Antibody Fv variants against a putative pre-16S rRNA nuclease

The target is a putative pre-16S rRNA nuclease: MRIMGLDVGTKTIGVALSDPLGWTAQGLTTIRRRNLAADLAALKELVRRYGVEELVVGLPRNMNGSLGPQAEAVRAFARHLQAEVGLPVHFFDERLTTVAAGRVLLEADLSRRRRRQVIDQVAATYILQGYLDRLGQNGV

The starting Fv, numbered sequentially along its heavy (H:) and light (L:) chains, is: VH: QVQLVQSGAEVKKPGSSVKVSCKASGYTFTGSPISWVRQAPGQGLEWIGGINPGNLKPNYNAKFQGRVTITVDKSTTTAYMELSSLRSEDTAVYFCARLLDLDLDLSMGVWGQGTTVTVSS VL: DIQMTQSPSSLSASVGDRVTITCKASQSTDYPVAWYQQKPGKAPKFLIYANSNRASGVPDRFSGSGSGTDFTLTISSLQPEDFATYFCQQDPSGTITFGQGTKLEIK

Structure prediction before any mutation:
Amino acid sequence: MRIMGLDVGTKTIGVALSDPLGWTAQGLTTIRRRNLAADLAALKELVRRYGVEELVVGLPRNMNGSLGPQAEAVRAFARHLQAEVGLPVHFFDERLTTVAAGRVLLEADLSRRRRRQVIDQVAATYILQGYLDRLGQNGV
Amino acid sequence: QVQLVQSGAEVKKPGSSVKVSCKASGYTFTGSPISWVRQAPGQGLEWIGGINPGNLKPNYNAKFQGRVTITVDKSTTTAYMELSSLRSEDTAVYFCARLLDLDLDLSMGVWGQGTTVTVSS
Amino acid sequence: DIQMTQSPSSLSASVGDRVTITCKASQSTDYPVAWYQQKPGKAPKFLIYANSNRASGVPDRFSGSGSGTDFTLTISSLQPEDFATYFCQQDPSGTITFGQGTKLEIK
Repeated sequence: MRIMGLDVGTKTIGVALSDPLGWTAQGLTTIRRRNLAADLAALKELVRRYGVEELVVGLPRNMNGSLGPQAEAVRAFARHLQAEVGLPVHFFDERLTTVAAGRVLLEADLSRRRRRQVIDQVAATYILQGYLDRLGQNGV
Repeated sequence: QVQLVQSGAEVKKPGSSVKVSCKASGYTFTGSPISWVRQAPGQGLEWIGGINPGNLKPNYNAKFQGRVTITVDKSTTTAYMELSSLRSEDTAVYFCARLLDLDLDLSMGVWGQGTTVTVSS
Repeated sequence: DIQMTQSPSSLSASVGDRVTITCKASQSTDYPVAWYQQKPGKAPKFLIYANSNRASGVPDRFSGSGSGTDFTLTISSLQPEDFATYFCQQDPSGTITFGQGTKLEIK
């Protein structure tokens, strides 16, 4: 099973996928947002194509833990996404992203030839890796 | 250069345990999972399990669940695989391998030299 | 669990031949396949990832293809150093699974 990580912005959606063992995250693509229906259709196709069974969405909370307008928009999108794909959709607090997770991804990416593609997906990759690391701590 | 150097050959009696080490160098240890694979004489490759040193999450092949423990020591950049309740069919060469996530494929990019474990009375 | 079945189990060929090794998954998962080369007494060597991409330093006479349940490794012009055992790998559903191996021998 794979987990898909999403960075839902106003203009783009960054997409990352986990390996099937839930150890590592890798950038997949960036979706240019057009409208709700088109955005959901693009994500649904990726879910089908890659055998995704769970999604995690970055949630930009305020430092006091409250939800601002951007976070509320992300939650609204996630409700539509869950209805469209019929899979669990979890949130990951973007304040919890770690330097260690970022270093892992940077070193993996240094061995690749597609640096531009990695840059476009960095936020989604950090969100997903942070989520995977949280699950690993719970499974120790 | 990326290297995985394993501990030396072991001869064990049935019912005992063996612990094989795998010293990693040349990359950020917490940045890649390490996997363990064995090969019995004249046989194919069999995945035992692995661990991501970055989050300490182990995964085991169900065949070995309950007999295998995979751990890491971050300070020495060393992974360990311990197999208990040894039987003669556990006689094999045991490999560690660094896992790379390349284009959505989790592949064993670098392998250790192997550790021969012989289980005999 | 997914089984990976390689064909043939062994193959004799001459230097310069084109050879094809097949790996068949017991069910389609859309998970990618990796390939490894192993010489006697040595650790496996990483050849192909994500069905068709060569690992760093692998000669371009090695190619991979396939999708669904059927995957192939092709060596376009066999060299003396290519006589080895070849394994495919897939990692569906949290389990890493190898094919049983194909031994490529000199004729």

Every structure and outcome here is a computed prediction, not a measurement.

The first step, L:Ile96→Pro in CDR-L3, scores about level with the starting design. The isoleucine rests against Leu21 of the target (target residues carry no prefix), while the proline has no lasting partner. Elsewhere, H:Asp105 gains a salt bridge to Arg2 and H:Asp101 loses its hydrogen bond to Thr24, among other shifts that may roughly cancel. The starting design remains the running best.

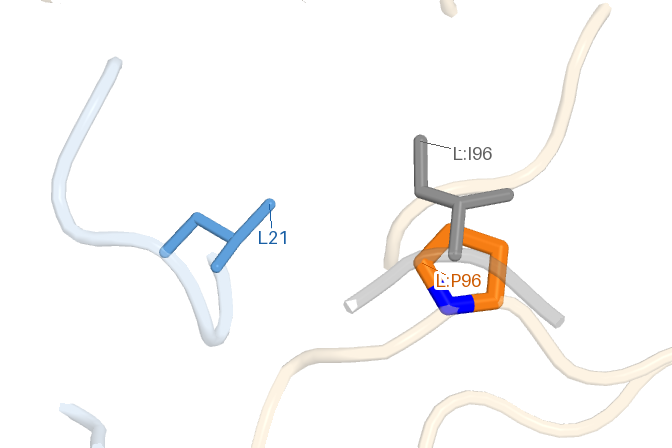
L:Ile96→Pro beside Leu21, with the old side chain in gray, the new one in orange and the target in blue. The close-ups each come from a single predicted structure, whose polar contacts are dashed; only those that persist from model to model count as bonds in the text.

H:Pro33→Ala, in CDR-H1, is expected to hurt. The proline ring lies against Trp23 and Thr24, and with alanine the complex can no longer be modelled reliably. Alanine offers less nonpolar surface and leaves the backbone freer, so the loss could come from poorer packing, a looser loop or both. The proline stays.

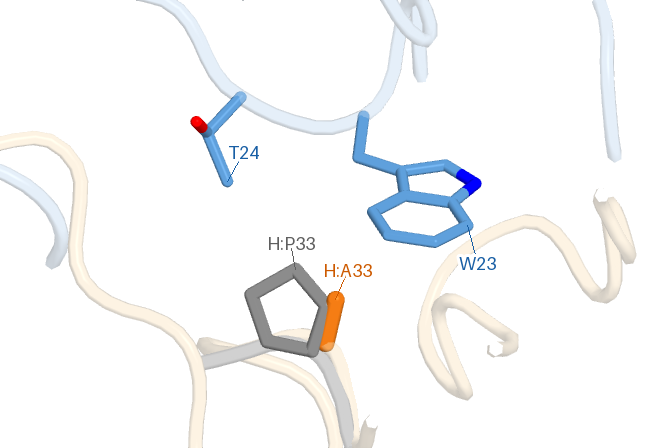
H:Pro33→Ala, with the target's Trp23 and Thr24.

The CDR-H2 pair H:Gly50→Leu/H:Asn59→Met scores far below the running best and is dropped. H:Gly50 only grazes Trp23, whereas H:Asn59 hydrogen-bonds to the backbone of Leu21 and sits against both Leu21 and Trp23. The variant has no dependable placement on the target. Methionine cannot replace the amide's hydrogen bond, and leucine may not fit where there was only a glycine, but the two effects cannot be separated.

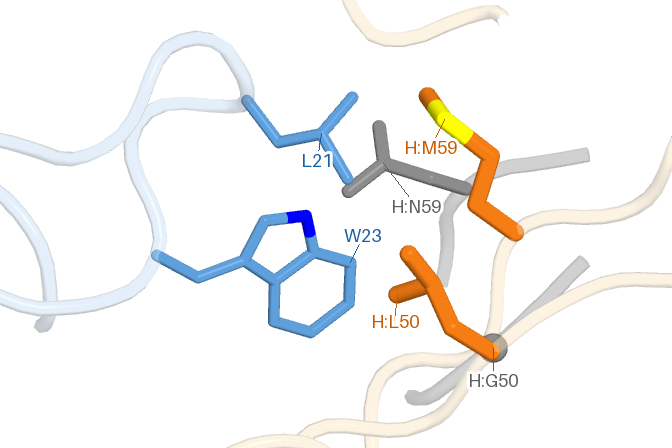
H:Gly50→Leu/H:Asn59→Met near Leu21 and Trp23 of the target.

In CDR-H3, H:Leu104→Tyr scores above the running best. The leucine contacts Leu17 and Tyr50, with its backbone hydrogen-bonded to Arg2 and Gln26. Tyrosine keeps the Leu17 contact and the bond to Arg2. It gives up Tyr50 and the bond to Gln26, but now lies along Gln26, Gly27 and Leu28 and hydrogen-bonds to the Gly27 backbone. A flat ring with a polar tip plausibly suits this strand, since it can both cover the surface and pair with the main chain.

Away from the edit, H:Asp105 forms a salt bridge with Arg2 and L:Ser93 a hydrogen bond with Glu53, while L:Tyr31 loses its bond to Met1 and L:Ile96 its contact with Leu21. The variant with H:Tyr104 becomes the running best.

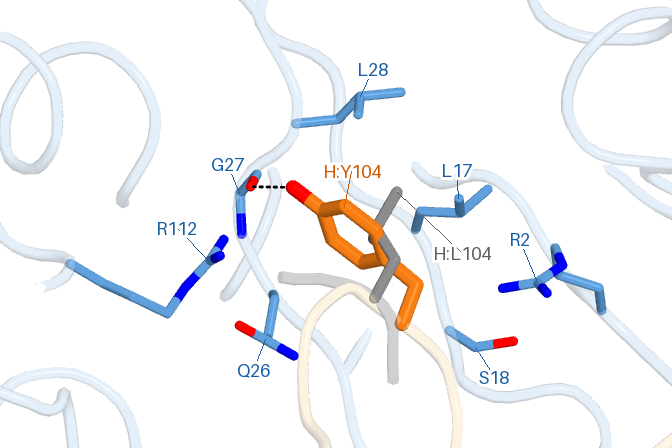
H:Leu104→Tyr among target residues including Arg2, Leu17, Gln26, Gly27 and Leu28.

The next step, H:Asn52→Asp in CDR-H2, is expected to hurt. Both side chains touch Trp23, but only the asparagine hydrogen-bonds to its backbone. The aspartate forms a salt bridge with Arg103, and another appears between H:Asp103 and Arg114, yet it also brings a negative charge close to Asp133. That repulsion, perhaps with the cost of partly burying a charge against tryptophan, seems to outweigh the new ion pairs. The edit is not kept.

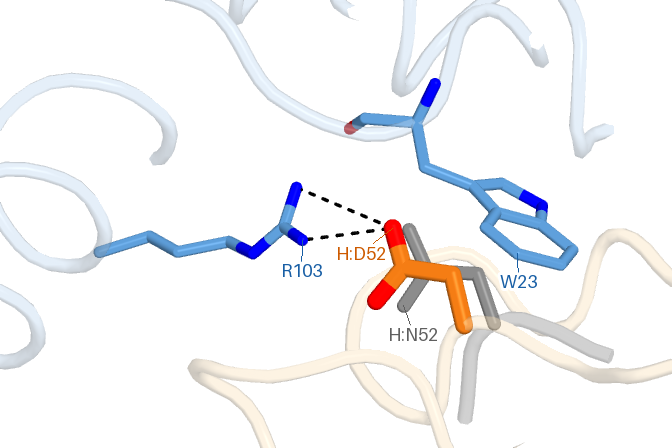
H:Asn52→Asp, with the target's Trp23 and Arg103.

H:Thr28→Arg, in CDR-H1, makes no appreciable difference to the prediction. In the running best the threonine only brushes Glu107. Arginine could in principle pair with that carboxylate, but it settles on no target residue, so an opposite charge nearby is not enough to produce a salt bridge. The threonine is retained.

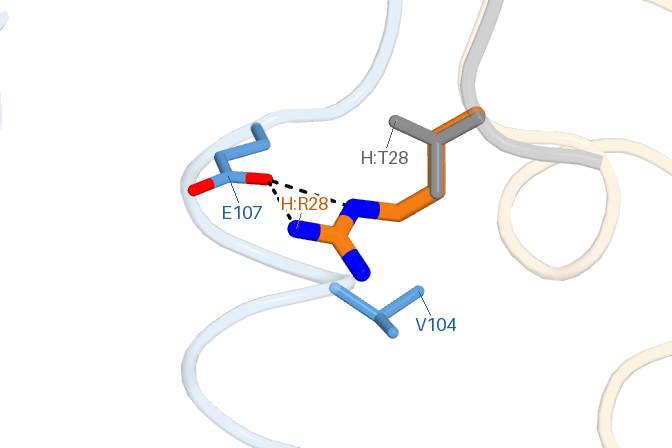
H:Thr28→Arg, shown with Val104 and Glu107 of the target.

With H:Leu106→Arg in CDR-H3, the design scores far below the running best. The leucine nestles against Asp19, Leu21 and Trp23, and the arginine variant yields no trustworthy model of the complex. Although Asp19 offers an opposite charge, the other two neighbors are hydrophobic, and a long, strongly hydrated side chain is probably hard to accommodate between them. H:Leu106 stays.

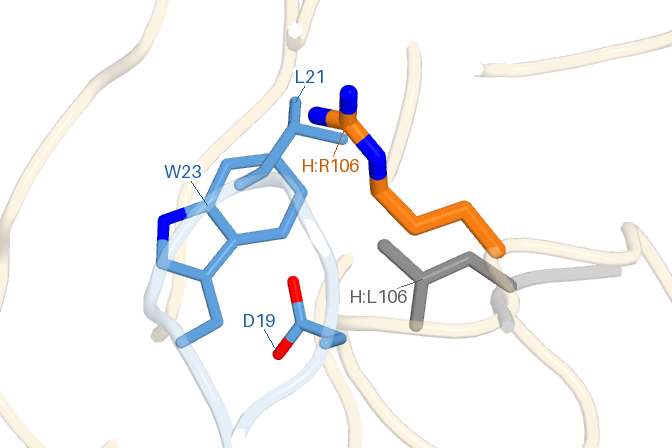
H:Leu106→Arg laid onto the earlier design's pose, with Asp19, Leu21 and Trp23.

H:Tyr104→Asp is expected to hurt badly, and the tyrosine is kept. The edit removes the ring that covers Leu17 and the strand from Gln26 to Leu28, and the position of the Fv on the target becomes uncertain. Leucine and tyrosine both supply a sizeable nonpolar surface here, which suggests that a short, charged side chain lacks what this patch needs.

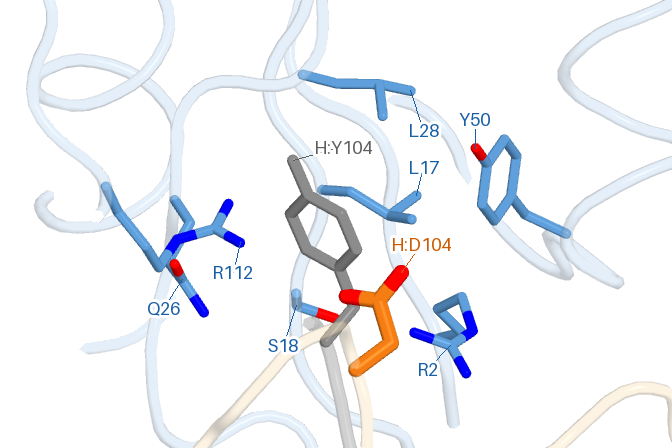
H:Tyr104→Asp laid onto the earlier design's pose, with target residues including Arg2, Leu17, Gln26 and Leu28.

Back in CDR-H1, H:Thr30→Pro scores far below the running best and is set aside. The threonine makes only glancing contact with Arg103, so its contacts do not explain why the variant lacks a reliable docking arrangement. Proline restricts the backbone and removes an amide hydrogen, and it may distort the loop that presents H:Pro33 to the target.

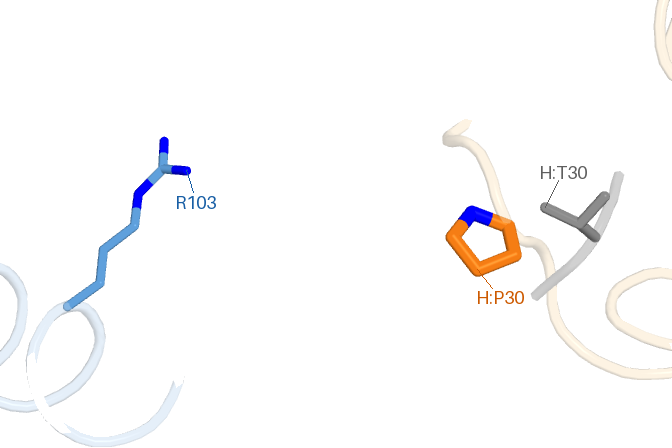
H:Thr30→Pro near the target's Arg103.

L:Tyr31→Phe, in CDR-L1, is expected neither to help nor to hurt. Either ring lies against Pro20, so the hydroxyl appears dispensable in this design. Elsewhere L:Ile96 regains its contact with Leu21, and H:Asp101 loses its packing against Thr24. The running best is unchanged.

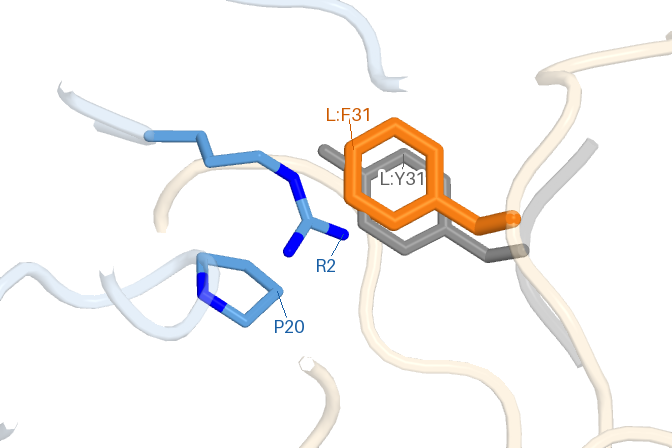
L:Tyr31→Phe, with Arg2 and Pro20 of the target.

Made together, the CDR-H1 and CDR-H2 edits H:Thr28→His/H:Leu56→Ile score far below the running best. Histidine loses the threonine's faint contact with Glu107, and isoleucine skims Val140 much as leucine does. These small differences do not account for the drop. The tolerance for arginine at H:28 casts some suspicion on the β-branched isoleucine, but neither edit is tested alone, and neither is carried forward.

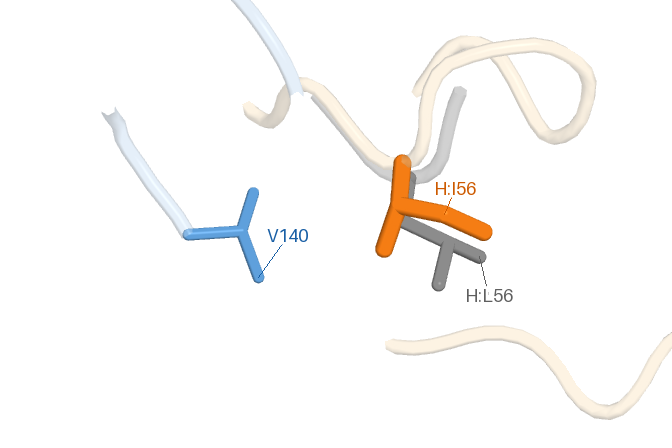
H:Leu56→Ile beside the target's Val140.

H:Gly31→Phe/H:Ile51→Trp, in the same two loops, is expected to hurt a great deal. The glycine has no persistent target contact and the isoleucine hardly reaches Trp23, so there is little direct contact to lose, yet the variant cannot be placed with confidence. Either bulky ring might disturb the shape of its loop, though which edit is responsible is unknown. Both are discarded.

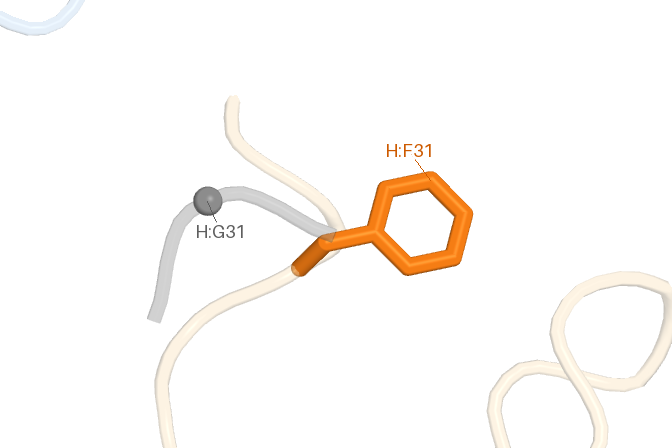
H:Gly31→Phe laid onto the earlier design's pose, with no target residue close enough to draw.

The CDR-H3 edit H:Asp105→Leu scores on a par with the running best. The salt bridge to Arg2 disappears, and leucine finds nothing in its place. Hydrogen bonds from L:Ser93 to Glu53 and from L:Gly94 to Pro20 also go, while L:Tyr31 picks up contact with Arg2 and L:Ile96 with Leu21. The salt bridge may be worth little, as is common for exposed ion pairs, or the new packing may compensate. The aspartate stays.

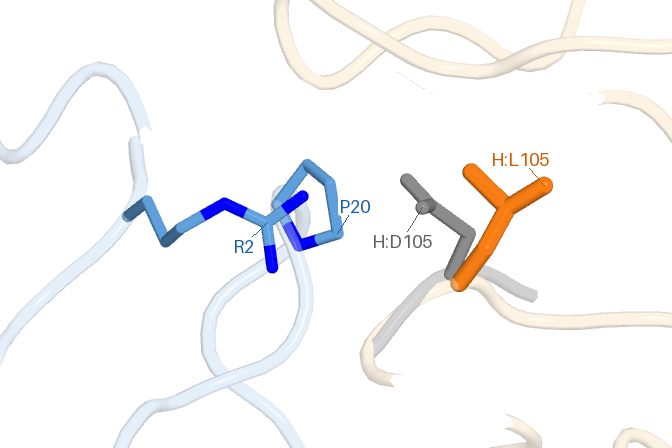
H:Asp105→Leu, with the target's Arg2 and Pro20.

L:Asp30→Pro/L:Gly94→Asn, in CDR-L1 and CDR-L3, is expected to help. Where the aspartate has no regular partner, proline sits against Tyr50 and Gly51. The asparagine preserves the glycine's main-chain hydrogen bond with Pro20, and also leans on Met1 and hydrogen-bonds to its backbone. L:Ile96 meets Leu21 again. Both edits widen the light chain's footprint, which probably underlies the gain, but neither can be credited alone. The pair joins H:Tyr104 in the running best.

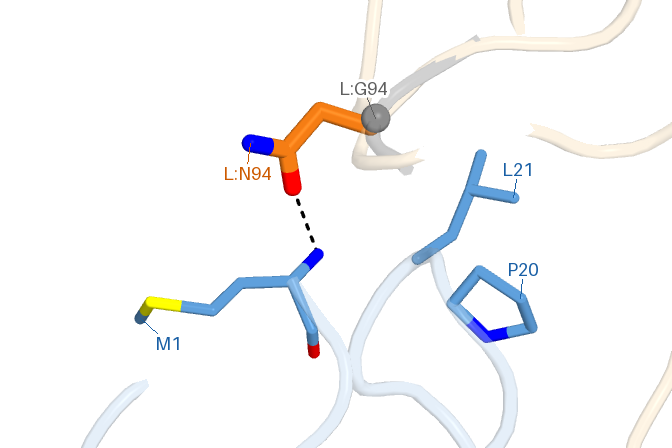
L:Gly94→Asn, with Met1, Pro20 and Leu21 of the target.

L:Thr29→Ser, in CDR-L1, leaves the predicted result essentially unchanged. Neither residue engages the target consistently, and removing a methyl group here appears to matter little. The running best keeps its threonine.

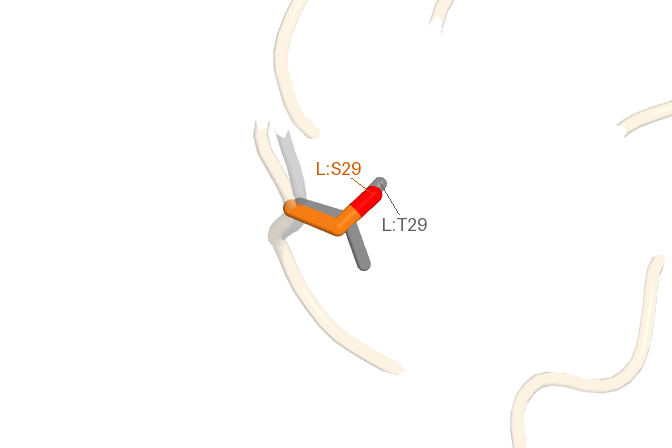
L:Thr29→Ser, with no target residue near enough to be shown.

In CDR-H2, H:Asn52→Tyr scores above the running best and is carried forward. Tyrosine gives up the hydrogen bond to the Trp23 backbone, but keeps contact with Trp23 and extends it to Thr24. Aspartate at this position loses the same bond and fares worse, so that bond alone does not decide the outcome. The likelier reading is that the site rewards broad, uncharged packing and penalizes a negative charge near Asp133.

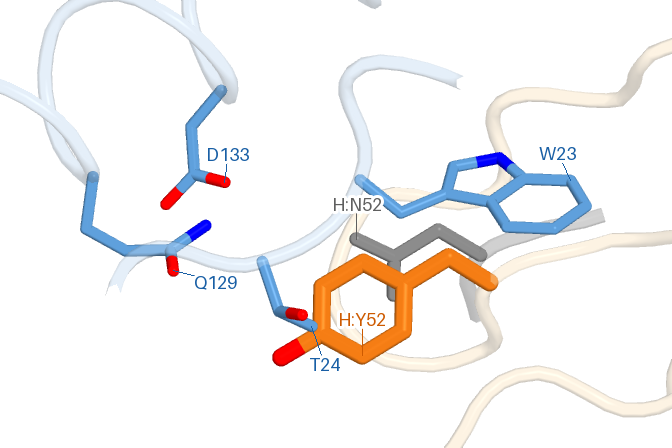
H:Asn52→Tyr, with the target's Trp23, Thr24, Gln129 and Asp133.

The best design overall carries H:Asn52→Tyr/H:Leu104→Tyr/L:Asp30→Pro/L:Gly94→Asn. It scores far above the start, and its interface is predicted with confidence. Its sequence is: VH: QVQLVQSGAEVKKPGSSVKVSCKASGYTFTGSPISWVRQAPGQGLEWIGGIYPGNLKPNYNAKFQGRVTITVDKSTTTAYMELSSLRSEDTAVYFCARLLDLDYDLSMGVWGQGTTVTVSS VL: DIQMTQSPSSLSASVGDRVTITCKASQSTPYPVAWYQQKPGKAPKFLIYANSNRASGVPDRFSGSGSGTDFTLTISSLQPEDFATYFCQQDPSNTITFGQGTKLEIK

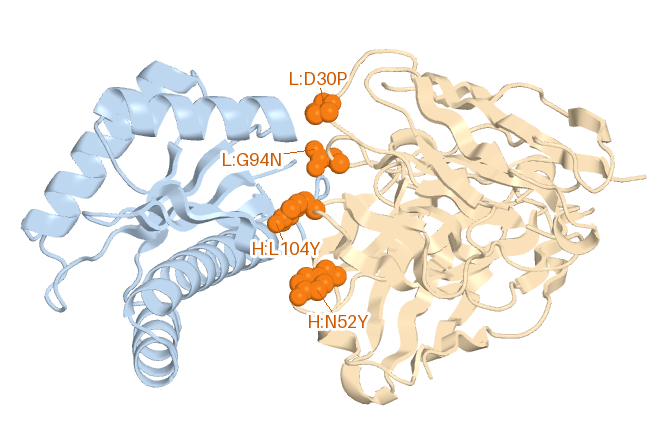
The whole final complex, with the target in pale blue, the Fv in pale orange and the side chains that differ from the start as orange spheres.

The predictions favor a binder that surrounds the target loop from Asp19 to Thr24 with mostly nonpolar and aromatic side chains. H:Pro33 and H:Tyr52 cover Trp23 and Thr24, H:Leu99 and H:Leu106 add to the packing around Trp23, H:Trp47 and L:Ile96 meet Leu21, and either tyrosine or phenylalanine at L:31 covers Pro20. Neutral amides supply hydrogen bonds, from H:Asn59 to the Leu21 backbone and from H:Asn55 to Asp133. On the neighboring strands, tyrosine is the preferred residue of those tried at H:104, combining a broad ring with a bond to the Gly27 backbone. L:Pro30 and L:Asn94 are favored as a pair, reaching Tyr50, Gly51 and Met1.

The predictions disfavor aspartate at H:52 or H:104, arginine at H:106, alanine in place of H:Pro33 and proline at H:30. They also disfavor all three paired heavy-chain edits, two of which put bulky residues in place of glycine. Single edits at H:28, H:105, L:29 and L:96 are tolerated without benefit. Across these variants, predicted binding follows close packing and hydrogen bonds to the target's backbone more than it follows salt bridges.